Mutating a minibinder against a rosid pyridoxamine kinase domain

The target was a pyridoxamine kinase/phosphomethylpyrimidine kinase domain-containing protein from rosids.

Target sequence: MEMQRDSGSITKDHLGFRVPHVLTVAGSDSGAGAGIQADLKACAARGVYCSTVITAVTAQNTVGVQGVDIVPEDFVAKQLRSVLSDMQVDVVVFLSYYFRIWTIV

Starting binder: DEEEKEKLAQEAAEKVAQKWEKFRKNKGGPLSPEERVEFVVEMVLMIRKIMPDVDDVVFIIFFDSDGKIPSIKAAFFN

Nothing here comes from a binding experiment; every structure and outcome was computed.

Step 1. F76Y added a hydroxyl to a ring in the binder's second strand that had no stable contact with the target. Predicted binding was essentially unchanged, and the mutation was not kept. The tyrosine found no steady partner either, so the hydroxyl probably had little to offer there.

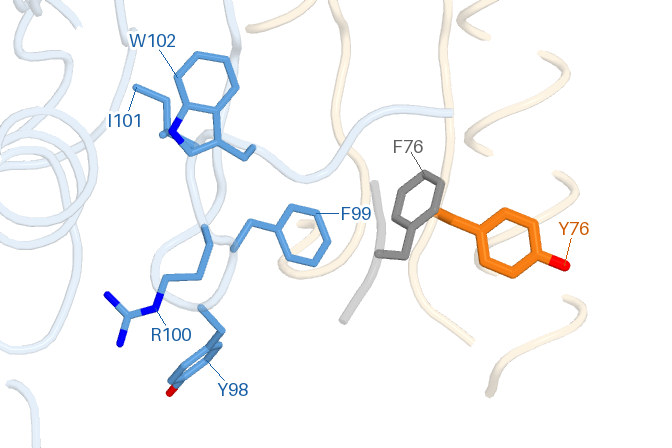
F76Y near target residues Y98 to W102, with the old side chain gray, the new one orange and the target's residues blue. Throughout, dashed lines are the polar contacts of just the one model drawn; the text follows the consensus of the predictions, so the two can differ.

Step 2. I61V shortened a residue in the binder's first strand that lay against target V92 and paired with it through backbone hydrogen bonding. This was predicted to diminish binding, so isoleucine stayed. Valine kept the backbone pairing but lost the side-chain contact, and the binder shifted. Both residues suit a strand, so the difference likely came from isoleucine's extra reach.

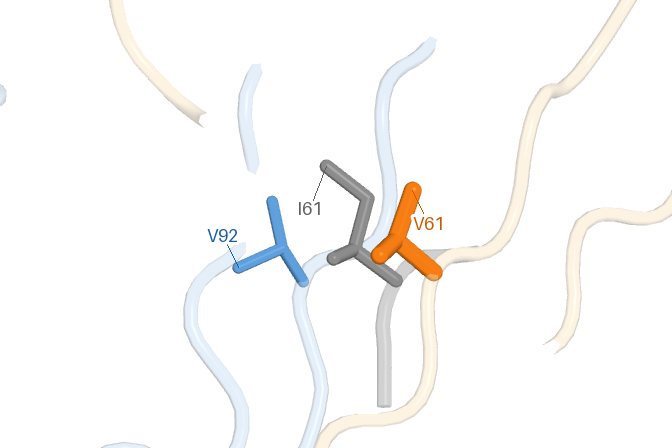
I61V beside target V92.

Step 3. K73L replaced a lysine in the binder's second strand that made no lasting contact with the target. By the model, the variant was about as likely to bind as the running best, and it was set aside. Leucine also stayed unengaged. The binder moved and its I60 met target V93, without an evident net benefit.

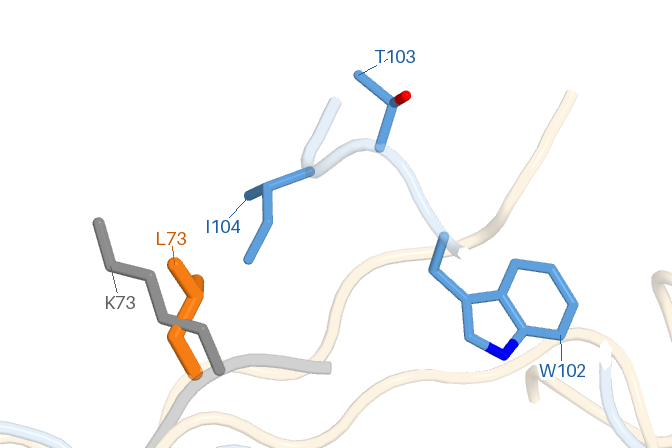
K73L near target W102, T103 and I104.

Step 4. P52E changed a proline in the loop after the binder's second helix, where it had no steady target partner. The mutation was predicted to boost binding and became the running best. Glutamate made no firm contact itself, but the binder settled differently: its R48 and M51 came against target F94, and M51 also met target S96, while binder V54 and V57 lost their hydrogen bonds to S96. The gain may have been indirect, with the altered loop letting the end of the helix cover the aromatic ring better.

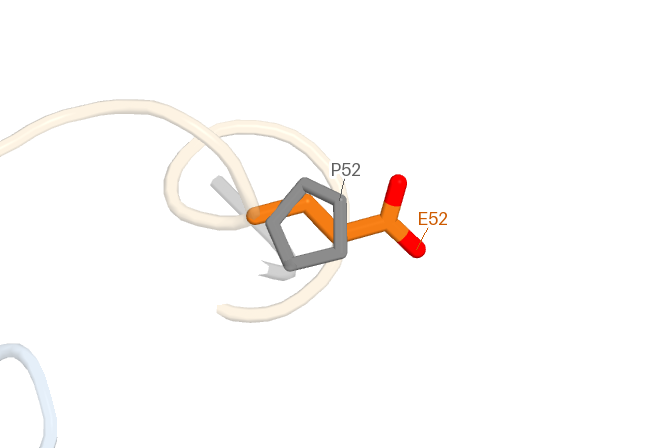
P52E, with no target residue near enough to be drawn.

Step 5. F63L took the ring off a loop residue just past the binder's first strand, which rested on target D90 and V92 and hydrogen-bonded to D90 backbone to backbone. The resulting design was more likely to bind, by the model, and was carried forward. Leucine kept both interactions with D90 and traded V92 for target V89. Elsewhere, binder R48 gained a hydrogen bond to the backbone of target T55. A smaller, more flexible hydrophobic side chain may have seated this end of the strand better.

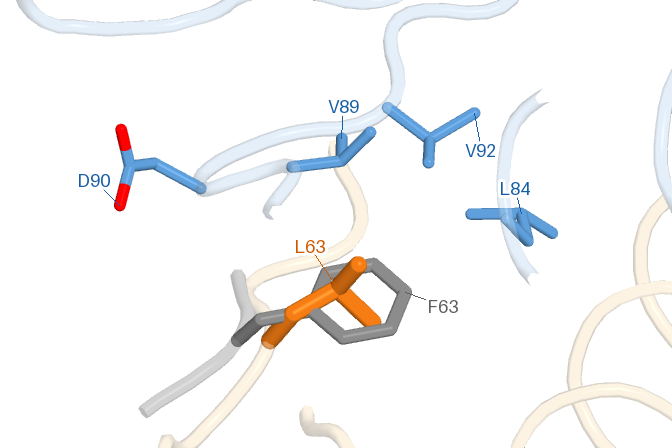
F63L among target L84, V89, D90 and V92.

Step 6. I47M altered a residue in the binder's second helix that leaned on target F94. A boost in predicted binding made this the running best, now carrying P52E/F63L/I47M. Methionine still touched F94, binder R48 added side-chain contact with target T55, and binder L63 eased off target D90 while keeping its backbone bond. Methionine is unbranched, comfortable in helices and a good partner for aromatic rings, any of which could have helped.

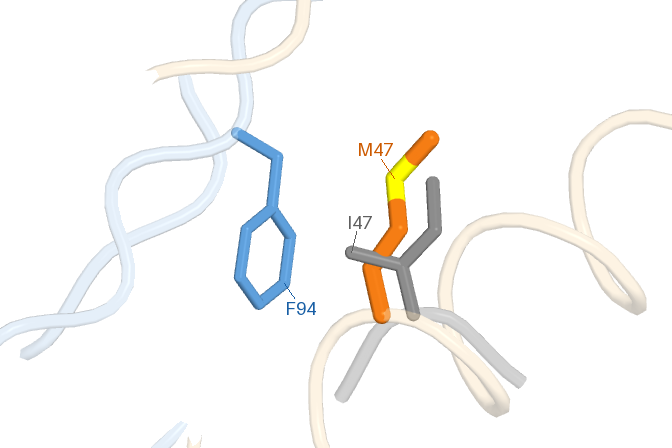
I47M against target F94.

Step 7. P33R put arginine at the start of the binder's second helix, where proline had no regular target contact. By the model, this made the binder less likely to bind, and proline was retained. The loss came even though arginine hydrogen-bonded to the backbone of target L84, S85 and M87, and binder F59 gained contact with target F94. The contacts did not explain it. Perhaps proline's value as a helix starter outweighed exposed hydrogen bonds that had to compete with water.

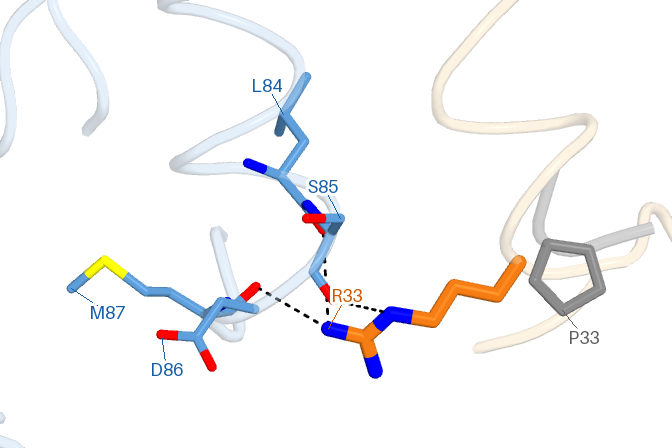
P33R near target L84, S85, D86 and M87.

Step 8. R48A cut back an arginine in the binder's second helix that hydrogen-bonded to the backbone of target T55 and V71 and lay against T55 and F94. Predicted binding diminished sharply, and the running best stood. Alanine touched target F94 and F99 but could not make those hydrogen bonds, and binder V44 lost contact with F94. Arginine had apparently done two jobs, packing with its long stem and tying down target loops with its polar tip.

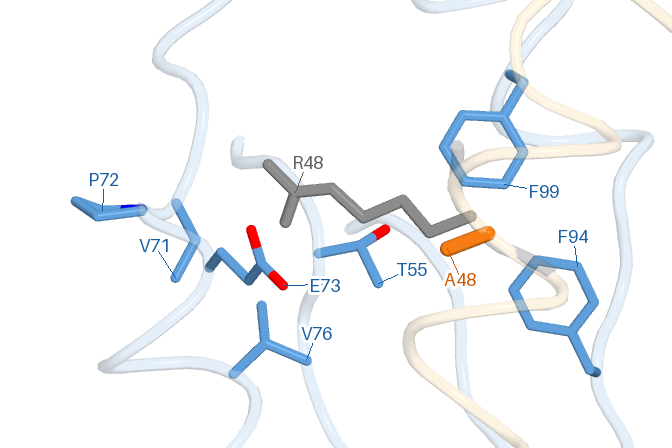
R48A with target T55, V71, F94 and F99 around it.

Step 9. L63F restored the original ring in place of the binder leucine that touched target V89 and paired with the D90 backbone. The reversion was far less likely to bind, by the model, so leucine remained. Phenylalanine kept the backbone bond and lay on D90 instead of V89. Binder V57, F59 and I60 gained contacts along the target strand and adjoining loop, but binder R48 lost its hold on target T55. This mirrored step 5 and supported the idea that leucine seated the binder better.

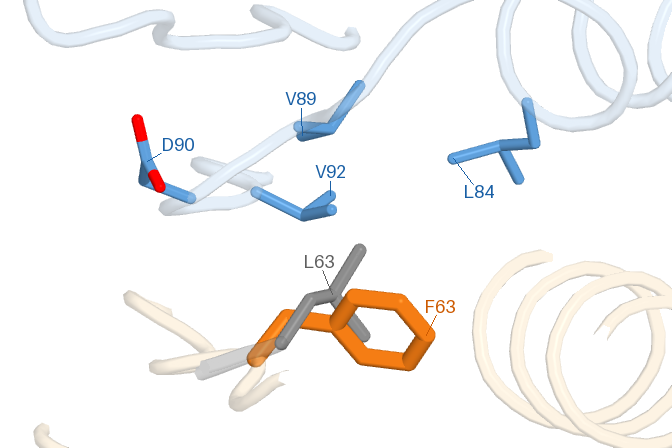
L63F among target L84, V89, D90 and V92.

Step 10. V58L lengthened a residue in the binder's first strand that sat against target L95. The model predicted a large drop in binding, and the mutation was discarded. Leucine reached target V93 as well as L95, yet binder R48 lost both its hydrogen bond and its packing with target T55. Valine's compact, beta-branched shape probably suited the strand better than a longer side chain did.

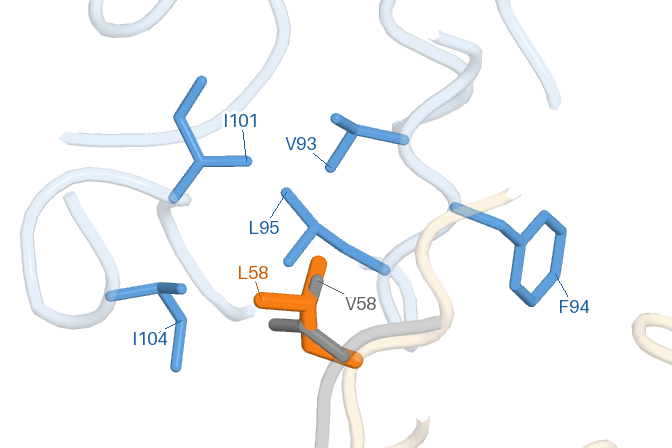
V58L near target V93, F94 and L95.

Step 11. V54I added a carbon to a binder loop residue that only grazed target S96. Small as it was, the change was predicted to diminish binding greatly and was not adopted. Isoleucine likewise only brushed S96, while binder R48 again let go of target T55. The local contacts offered no explanation, though the extra bulk may have disturbed the loop and the helix before it.

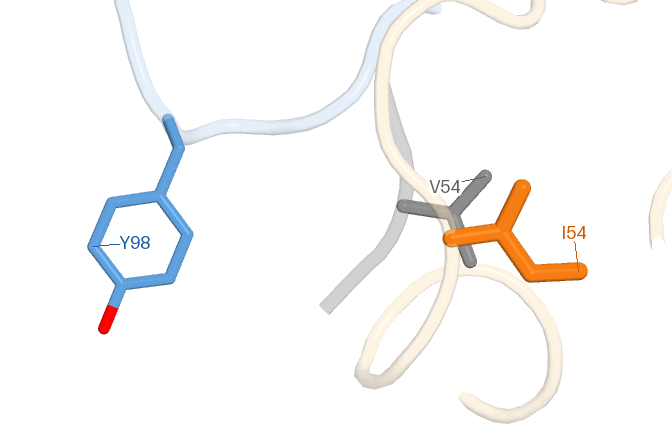
V54I near target Y98.

Step 12. E52K reversed the charge of the binder's loop glutamate, which by then lightly touched target Y98 and F99. Lysine left the design less likely to bind, by the model, so glutamate stayed. The new side chain had no steady target contact, and binder R48 stopped packing against target T55. Glutamate had now outdone both proline and lysine, suggesting that the acid itself mattered, although no salt bridge to the target accounted for it.

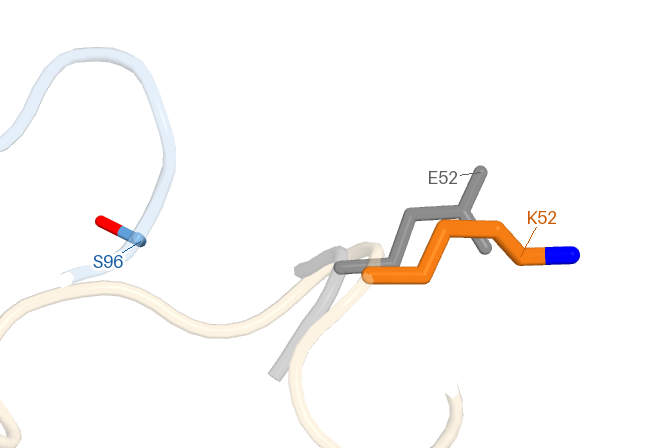
E52K near target S96.

Step 13. R48L put a purely hydrophobic residue in place of the binder arginine that bonded to the backbone of target T55 and V71 and rested on T55 and F94. A steep fall in predicted binding followed, and arginine was kept. Leucine contacted target V25, T55 and F94, and the binder shifted. Its K49 gained a salt bridge with target E73, its E38 packed against R81 and its D56 bonded to S96, but its I61 lost side-chain contact with V92. Hydrophobic packing apparently could not replace arginine's hydrogen bonds.

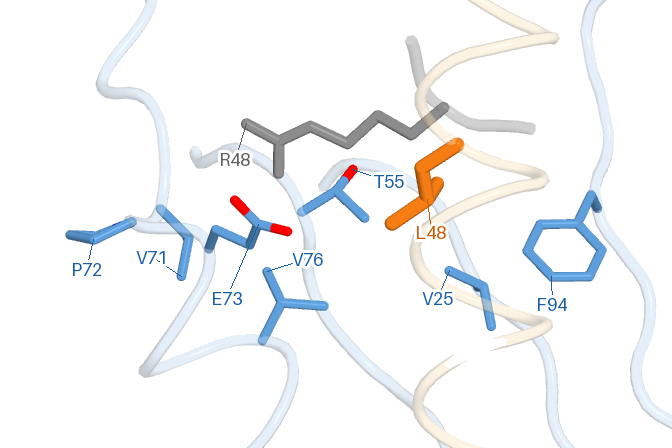
R48L with target V25, T55, V71 and F94 around it.

Step 14. L45F enlarged a residue in the binder's second helix that nestled against E73 and V76 of the target helix. By the model, the variant was much less likely to bind, and it was dropped. The ring also reached target A77, but the binder moved. Its R48 abandoned target T55 and V71 for a salt bridge with E73 and contact with F99. The ring was probably too bulky for the space between the helices, and the new ion pair did not compensate.

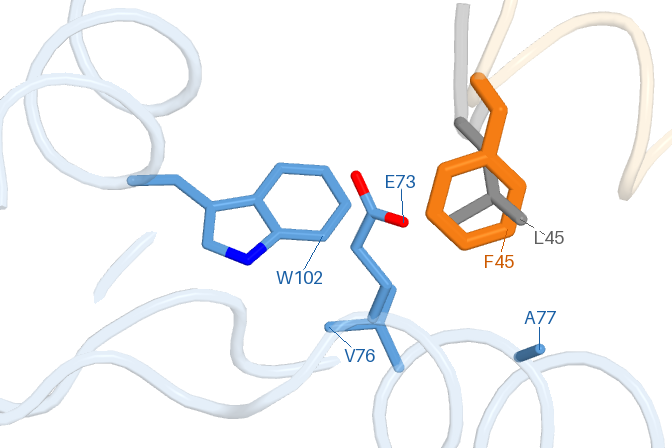
L45F against target E73, V76 and A77.

Step 15. V37F introduced a ring earlier in the same binder helix, where valine touched target R81 and L84. It was predicted to diminish binding substantially, leaving the running best in place. Phenylalanine kept L84 but exchanged R81 for S85, and binder R48 no longer packed on target T55. As at binder position 45, a ring seemed too large for the close fit between the helices.

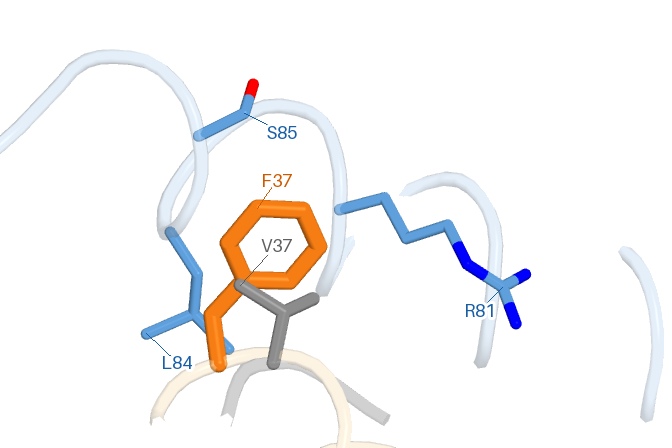
V37F beside target R81, L84 and S85.

Step 16. R48S substituted a short polar side chain for the binder arginine that engaged target T55, V71 and F94. The design became less likely to bind, by the model, and was not carried forward. Serine touched only F94, which binder F59 now contacted too. Like alanine and leucine, it made neither backbone hydrogen bond, suggesting that the position needed both length and a polar tip. The contacts did not show why serine cost less than the other two.

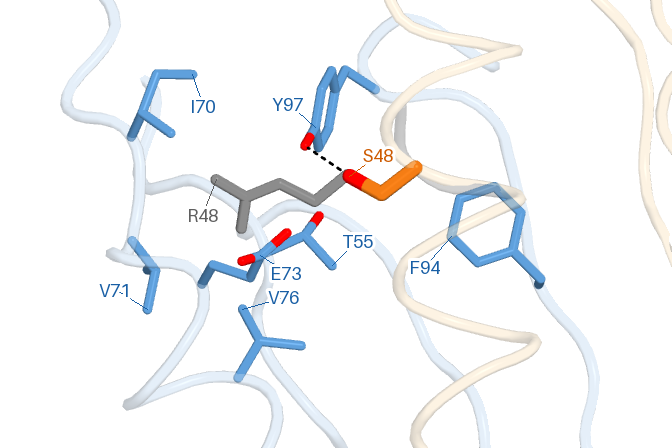
R48S with target T55, V71 and F94 around it.

The best design overall was P52E/F63L/I47M, from step 6. It had a confidently modelled interface and was far more likely to bind than the starting design, by the model.

Final binder: DEEEKEKLAQEAAEKVAQKWEKFRKNKGGPLSPEERVEFVVEMVLMMRKIMEDVDDVVFIIFLDSDGKIPSIKAAFFN

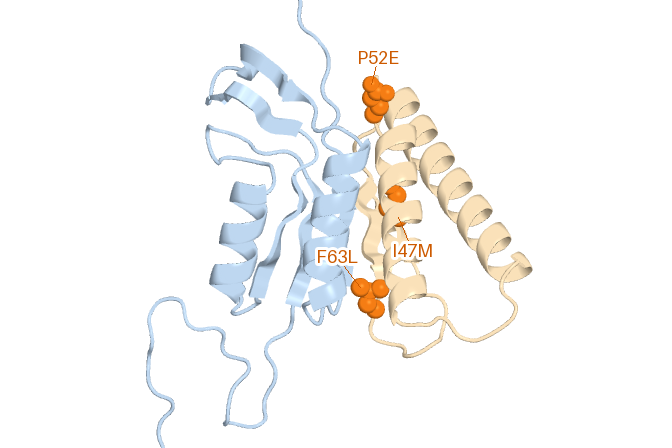
The final complex, with the target pale blue, the binder pale orange and the side chains that differ from the start as orange spheres.

The predictions favored a binder that paired a strand with the target's strand and laid a helix beside it. Binder F59, I61 and L63 made backbone bonds to target F94, V92 and D90, while binder V58, I60 and F62 covered target L95 and V91. The preferred side chains here were valine at 58, isoleucine at 61 and leucine at 63.

On the binder helix, V37, V40, V41, V44 and L45 formed an aliphatic face against target E73, V76, A77, L80, R81 and L84, and binder E38 made a salt bridge with R81. Target F94 was surrounded by binder V44, M47, R48 and M51, with methionine preferred to isoleucine at 47. Binder position 48 called for arginine, reaching the backbone of target T55 and V71. Many unfavorable mutations elsewhere loosened its contact with T55, though that may have been a symptom rather than the cause.

Away from the main contacts, the predictions favored proline at binder position 33, glutamate at 52 and valine at 54, and were indifferent to the changes tried at 73 and 76. They argued against aromatic rings at binder positions 37, 45 and 63, extra bulk at 54 and 58, shortening I61, and giving up R48 for contacts elsewhere.